The starting design is a 125-residue nanobody directed at human Sushi domain-containing protein 2 (SUSD2). How it sits on the target is uncertain, because modeling does not settle on a reliable pose. All structures here are computed, so read every effect on binding as a prediction, not a measurement.

Target sequence: RLASAFGDPHFVTFDGTNFTFNGRGEYVLLEAALTDLRVQARAQPGTMSNGTETRGTGLTAVAVQEGNSDVVEVRLANRTGGLEVLLNQEVLSFTEQSWMDLKGMFLSVAAGDRVSIMLASGAGLEVSVQGPFLSVSVLLPEKFLTHTHGLLGTLNNDPTDDFTLHSGRVLPPGTSPQELFLFGANWTVHNASSL

Starting nanobody: EVQLVESGGGLVQPGGSLRLSCAASGFKFRAYVMSWVRQAPGKGLEWIGRIYSSGSWEYNPSLKSLVTISRDNSKNTLYLQMNSLRAEDTATYYCAKGRKRYTPSHTLEFTFDYWGQGTTVTVSS

This is the structural model for those sequences.
């Protein structure tokens, strides 16, 4: 099942719910206890070519770890306009190869603008550049049914509970823009949980 | 052409230490998981451990206190540091190029594509 986050930023949950959350900070896109999978993203204003900030926010970095795997972060590269990959907080170079065997995952880079990660669970993450921001797609195999939380929603074939807060409280369908912002802010990453 | 050349073997006293090296060529060493395996005289193969491109590693629990695996991706070299050696550690030590694959059931498996000729370590009083 596929979920995505792109643009300013628009989210499409695993069950197909669409929403926009223009937050600034670090957020939980996905947590799945089944495999201890954690996907986090940073949202911030983009930088236009004249050095000024965009009016809205979008995703500029995404990080993933599953269990005791290596930690991979993919972020916008400041100087080149492409993507930069960090492995356990160290910048990787792909001048000699386009893929790596990492602990708990397989990492592949295409054309400097697309990063693909396949996790040991079979979960997949794809990151590409979209304007001043990242486009992020997450693919989950069927075994993750009923096991997901975060901004990408609950994967249970029922979109009505995709706005589940950290506490377990569910915001109803037709939630106001103000309540959607509370949902987004509710999934803020704190320093101790940051990847 | 893939080549793996182990070195650093020799005679060592019990309780001693030894560092083995494996020089790799003919493939993108940085991209691959690499492993150490040993074979004592008249015995089967025993897996020692593996090290990923990141430097993260896994090892045989029975050898945990004896070995440290490292790699230098800039020199295409894999290392095995062994400490507190015993007579039972006498063996030929091999480095191996690994490959990960996902089975149809999405289970991760490791295979060994290429092996070196080995370097012999003898632990003798």
């Amino acid at each position: 099942r596929l979920a995505s986050a792109f643009g300013d930023p628009h989210f499409v949950t695993f069950d197909g719910t669409n929403f926009t959350f223009n937050g600034r900070g670090e957020y939980v896109l996905l947590e799945a206890a089944l495999t201890d999978l954690r996907v986090q993203a940073r949202a911030q204003p983009g930088t236009m070519s004249n050095g000024t900030e965009t009016r809205g926010t979008g995703l500029t970095a995404v990080a993933v770890q599953e269990g005791n795997s290596d930690v991979v972060e993919v972020r916008l590269a400041n100087r080149t306009g492409g993507l930069e990959v960090l492995l356990n907080q160290e910048v990787l170079s792909f001048t000699e190869q386009s893929w790596m065997d990492l602990k708990g995952m397989f990492l592949s880079v295409a054309a400097g603008d697309r990063v693909s990660i396949m996790l040991a669970s079979g979960a997949g993450l794809e990151v590409s550049v979209q304007g001043p921001f990242l486009s992020v797609s997450v693919l989950l195999p069927e075994k993750f049914l009923t096991h997901t939380h975060g901004l990408l929603g609950t994967l249970n074939n029922d979109p009505t509970d995709d706005f589940t807060l950290h506490s377990g409280r569910v915001l109803p369908p037709g939630t106001s823009p103000q309540e959607l912002f509370l949902f987004g802010a509710n999934w803020t990453v704190h320093n101790a949980s940051s990847l | 052409e893939v080549q793996l050349v182990e070195s650093g073997g020799g005679l060592v006293q019990p309780g001693g230490s030894l560092r083995l090296s494996c020089a790799a060529s003919g493939f993108k060493f940085r991209a691959y998981v690499m492993s150490w395996v040993r074979q004592a005289p008249g015995k089967g193969l025993e897996w020692i451990g593996r090290i990923y491109s990141s430097g993260s590693w896994e090892y045989n629990p029975s050898l945990k206190s004896l070995v440290t695996i490292s790699r230098d991706n800039s020199k295409n070299t894999l290392y095995l540091q062994m400490n507190s050696l015993r007579a039972e550690d006498t063996a030929t030590y091999y480095c191996a190029k690994g490959r990960k694959r996902y089975t149809p059931s999405h289970t991760l498996e490791f295979t060994f594509d290429y092996w070196g000729q080995g370097t012999t370590v003898t632990v003798s009083s």

Residues are numbered sequentially along each chain, not by an antibody scheme. Each variant is built on the best design so far, called the reference, and compared with it. Replacements are always in the binder.

The first variant combines Arg30→Tyr in CDR1 with His106→Tyr in CDR3, and its predicted target engagement is reduced. It gives up a positive charge and adds aromatic bulk to both loops. Neither design can be placed reliably, so contacts cannot explain the loss. The starting design remains the reference.

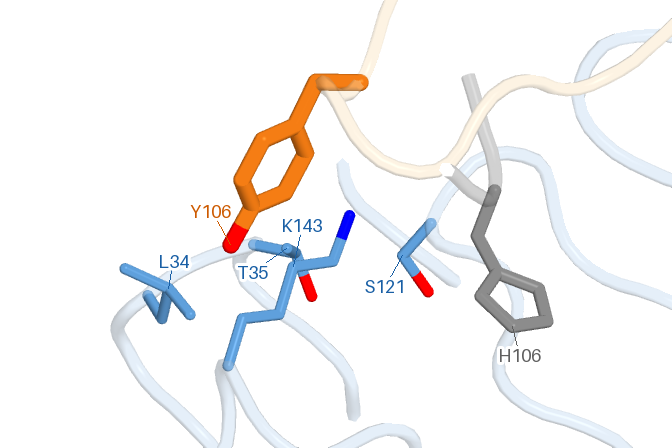
His106→Tyr, with the old binder laid onto the new pose, showing the old side chain in gray, the new one in orange and target Leu34, Thr35, Ser121 and Lys143 in blue. Dashes in these pictures mark polar contacts in a single prediction; the discussion ignores those that don't recur across predictions.

Ser54→Ala in CDR2, together with Tyr102→Glu in CDR3, is predicted to make the binder stick less tightly. One replacement removes a hydroxyl, and the other exchanges an aromatic ring for a negative charge. With the pose still unresolved, the cause is unclear, and neither is kept.

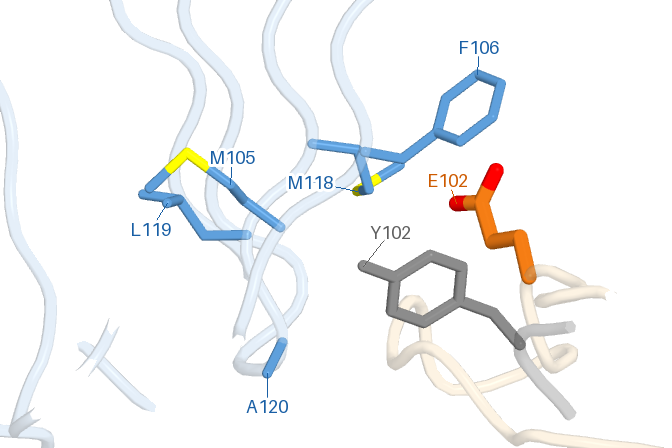
Tyr102→Glu, with target Met105, Phe106, Met118, Leu119 and Ala120.

Pairing Ser54→Arg with Ser56→Thr renders the binder less potent at binding in the model. CDR2 acquires a long, charged side chain and a branched one in place of two small serines. Again there is no dependable interface to interpret, and the reference stands.

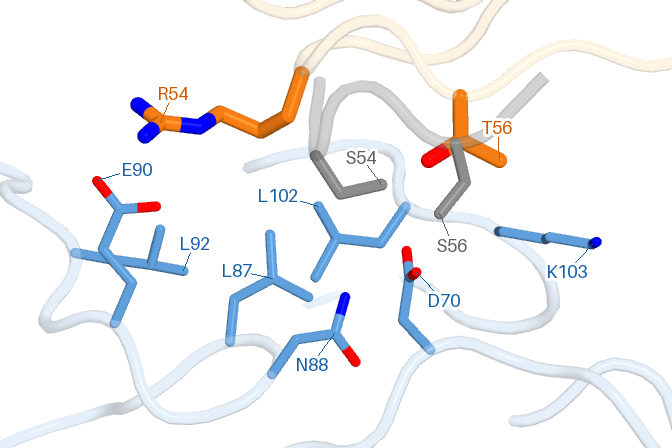
Ser54→Arg and Ser56→Thr, with target Asp70, Leu87, Asn88, Leu102 and Lys103.

With Ala31→Asn in CDR1 and Ser54→Gly in CDR2, predicted engagement improves. A well-defined pose now appears. Binder Asn31 hydrogen-bonds to target Gln97, rests against Trp99 and forms a backbone-to-backbone hydrogen bond with Asp101, in a target strand. Binder Gly54 only grazes target Leu87, Met100 and Leu102. The amide plausibly supplies a polar anchor while glycine lets CDR2 approach closely, although their contributions cannot be separated here. This variant becomes the reference.

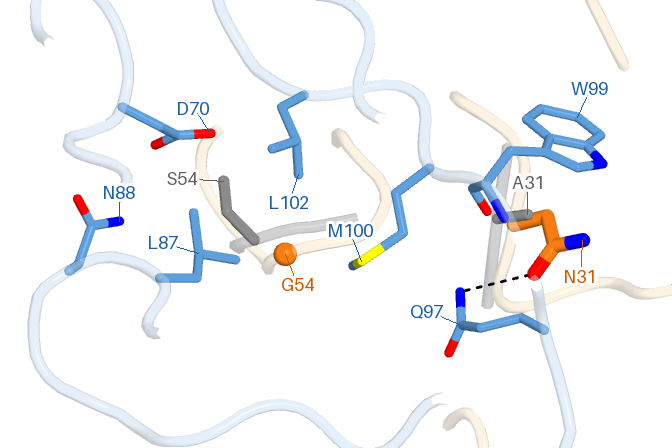
Ala31→Asn and Ser54→Gly, with target Leu87, Gln97, Trp99, Met100 and Leu102.

Lys100→Leu in CDR3 is expected to leave the binder sticking about as before. The lysine lies against target Asp101 and hydrogen-bonds to the backbone of Leu102 and Met105. Leucine keeps the packing, but its side chain cannot form those bonds, and binder Val33 loses its backbone bond to Asp101. New contacts may compensate: binder Trp57 and Tyr102 hydrogen-bond to target Lys103 and Gly122, respectively, and binder Arg99 meets target Trp99. The reference keeps its lysine.

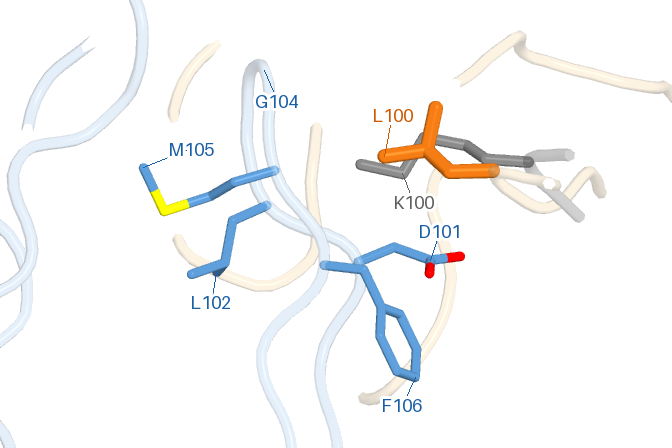
Lys100→Leu, with target Asp101, Leu102, Gly104, Met105 and Phe106.

Tyr52→Gln in CDR2 renders predicted binding far weaker. The tyrosine lies across target Asp101, Leu102 and Lys103, whereas the glutamine variant has no settled pose. A flexible amide probably cannot substitute for the broad, flat surface that a ring offers this stretch of the target. Tyr52 stays.

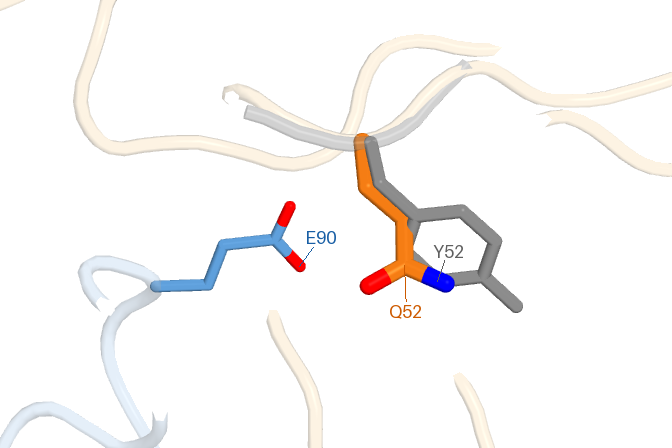
Tyr52→Gln, with the old binder laid onto the new pose and target Glu90 drawn.

The computed effect of Gly54→Ser plus Ser56→Thr is a large reduction in engagement. In the reference, Gly54 skims a hydrophobic patch while Ser56 hydrogen-bonds to target Asp70 and touches Lys103. Once both are enlarged, the binder can no longer be placed with confidence. Crowding in this part of CDR2 is a reasonable inference, though either replacement could be responsible. Both are dropped.

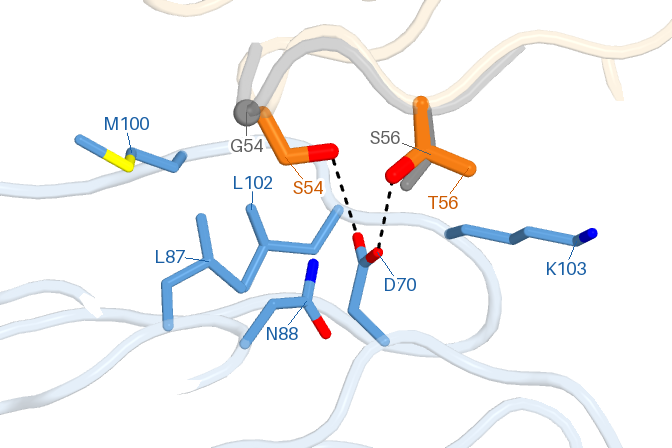
Gly54→Ser and Ser56→Thr, with target Asp70, Leu87, Met100, Leu102 and Lys103.

Lys100→Tyr makes the modeled binder stick more tightly. Like lysine, tyrosine contacts target Asp101 and bonds to the backbone of Leu102, but its other backbone partner is Gly104 instead of Met105. Further along CDR3, binder Leu108 gains packing against target Met105 and a backbone-to-backbone bond with Ala120. Target Asp101 loses its bond to binder Val33 and its contact with Tyr52. A rigid ring bearing a hydrogen-bond donor may suit this site because it both packs and reaches exposed backbone. Tyr100 joins the reference.

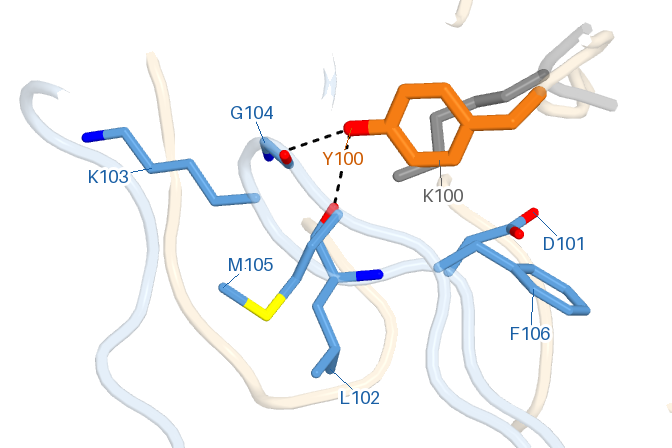
Lys100→Tyr, with target residues Asp101 through Phe106.

Gly54→Asn renders the binder far less potent in predicted binding. Where glycine barely brushes the target, asparagine presses against Leu102, and the surrounding contacts shift. Binder Ser56 loses target Asp70 and Lys103, and binder Ser53 no longer packs against Asp101. New hydrogen bonds from binder Arg30 and Ser53 to target Gln97, and a salt bridge from binder Glu58 to target Lys103, apparently do not make up for this. The single replacement suggests that position 54 needs glycine's small size or backbone freedom, and the reference is unchanged.

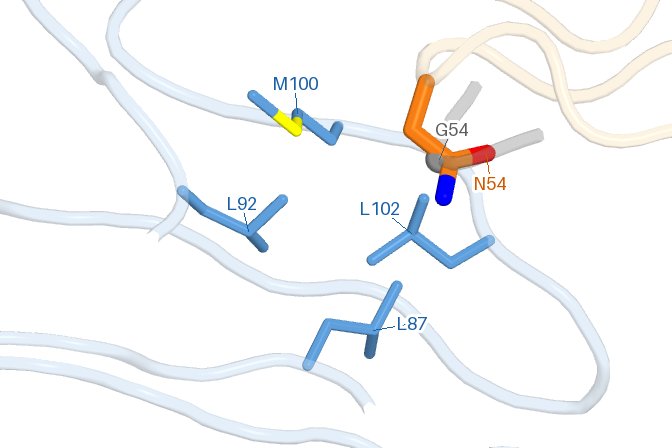
Gly54→Asn, with target Leu87, Leu92, Met100 and Leu102.

For Gly98→Arg, at the base of CDR3, predicted engagement is sharply reduced. Glycine makes only glancing contact with target Asp101, and with arginine the pose becomes uncertain. A positive charge near an aspartate may look attractive, but a salt bridge needs room and suitable geometry, which are probably lacking here. Gly98 is retained.

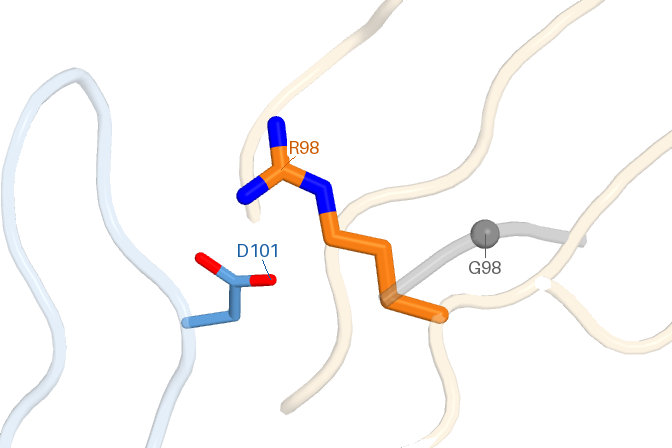
Gly98→Arg, with target Asp101.

Together, Val33→Ala in CDR1 and Phe110→Tyr in CDR3 are predicted to make the binder stick far more tightly. Both positions now engage target Asp101. Valine's packing there gives way to a hydrogen bond from the alanine backbone. Phenylalanine has no consistent target contact, whereas tyrosine touches the aspartate and hydrogen-bonds to it. Binder Tyr52 also regains Asp101, and Tyr100 adds packing against target Met105 and Phe106, although Leu108 loses Met105. The smaller residue may open space while the new hydroxyl satisfies the aspartate, but neither replacement is tested alone. Both are carried forward.

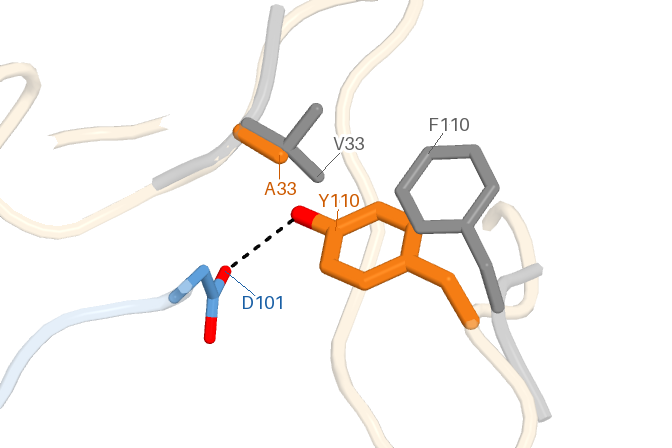
Val33→Ala and Phe110→Tyr, with target Asp101.

Tyr100→Trp with Tyr102→Val renders modeled binding neither clearly stronger nor weaker. Tryptophan, another ring with a donor, keeps contact with target Asp101 and bonds to the backbone of Leu102 and Met105. Valine touches target Met118 as tyrosine does, suggesting that this contact needs no ring. Binder Ala33 and Tyr110 lose their bonds to Asp101, perhaps offset by gains that include a bond to it from the Trp100 backbone and one from binder Ser56 to target Asn88. The reference keeps both tyrosines.

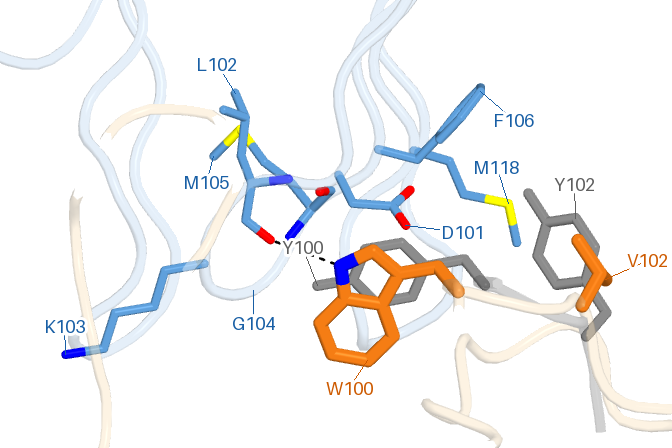
Tyr100→Trp and Tyr102→Val, with target Asp101 through Phe106 and Met118.

After Asn31→Gln in CDR1 and Glu58→Gln in CDR2, predicted engagement is comparable to the reference. The longer amide at position 31 trades the hydrogen bond to target Gln97 for one to the Trp99 backbone, while still touching both residues and pairing with the Asp101 backbone. Position 58 loses its contact with target Lys103, which hints that this contact contributes little. Neither replacement is adopted.

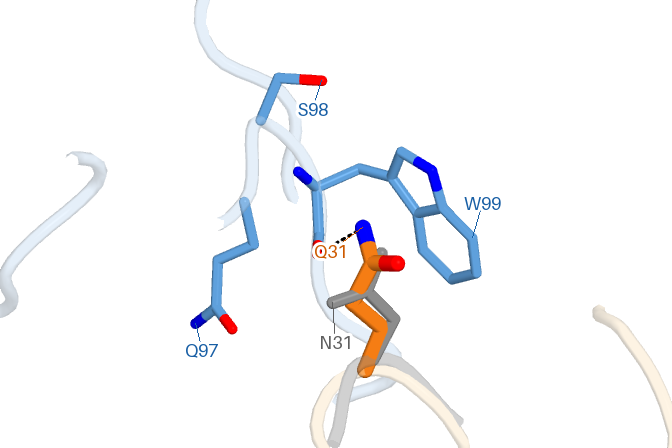
Asn31→Gln, with target Gln97, Ser98 and Trp99.

Tyr52→Phe with Leu108→Met leaves the binder sticking about as tightly in the prediction. Phenylalanine covers the same target residues, Asp101 through Lys103, so the ring seems to matter more than the hydroxyl. Methionine preserves leucine's contacts with target Met118 through Ala120 and also reaches Met105 and Phe106. Meanwhile, binder Arg30 loses its salt bridge to target Glu96, and Glu58 parts from target Lys103. These changes may cancel, and the reference is retained.

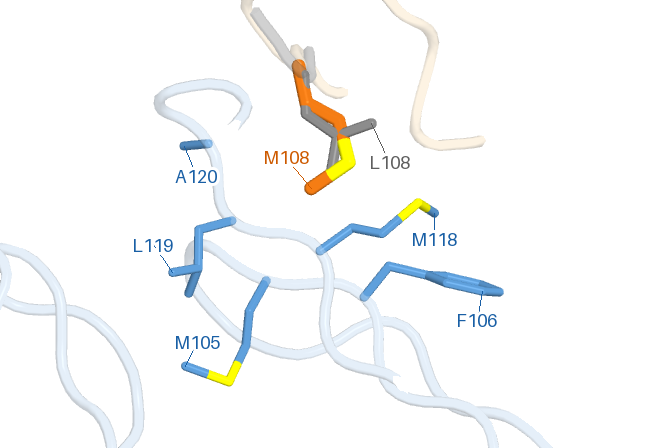
Leu108→Met, with target Met105, Phe106, Met118, Leu119 and Ala120.

The best design overall carries Ala31→Asn, Val33→Ala, Ser54→Gly, Lys100→Tyr and Phe110→Tyr. It has a confidently modeled interface and is predicted to bind far better than the start.

Final nanobody: EVQLVESGGGLVQPGGSLRLSCAASGFKFRNYAMSWVRQAPGKGLEWIGRIYSGGSWEYNPSLKSLVTISRDNSKNTLYLQMNSLRAEDTATYYCAKGRYRYTPSHTLEYTFDYWGQGTTVTVSS

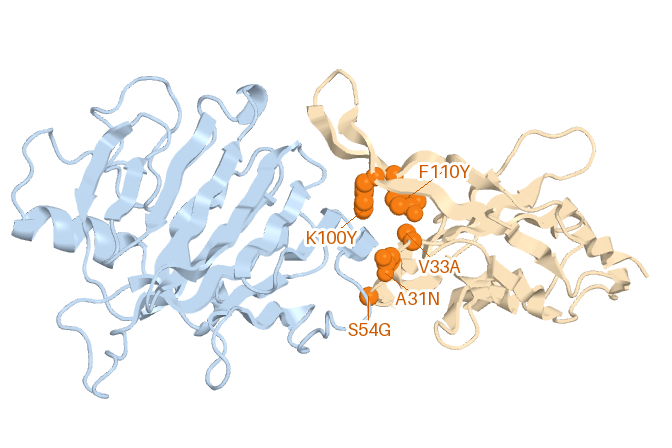
The whole final complex, with the target in pale blue, the binder in pale orange and side chains that differ from the start as orange spheres.

The predictions favor a binder that gathers all three CDRs around target Asp101 and its strand. Binder positions 31, 33 and 53 hydrogen-bond to that residue through their backbones, and a small residue at 33 paired with tyrosine at 110 is strongly favored. Position 52 appears to need an aromatic ring, while position 100 does best with a ring that can also donate a hydrogen bond to the target backbone.

Around this center, the models allow more variety. Either amide fits at binder position 31, beside target Gln97 and Trp99, and different hydrophobic side chains at 102 and 108 can cover the patch around target Met118. Binder Arg30 and Ser56 add polar links to target Glu96 and Asp70, respectively.

The main things to avoid are losing the ring at binder position 52 and adding bulk at 54 or 98. Glycine is favored at both of these sites despite hardly touching the target, probably because it lets the neighboring residues reach their partners.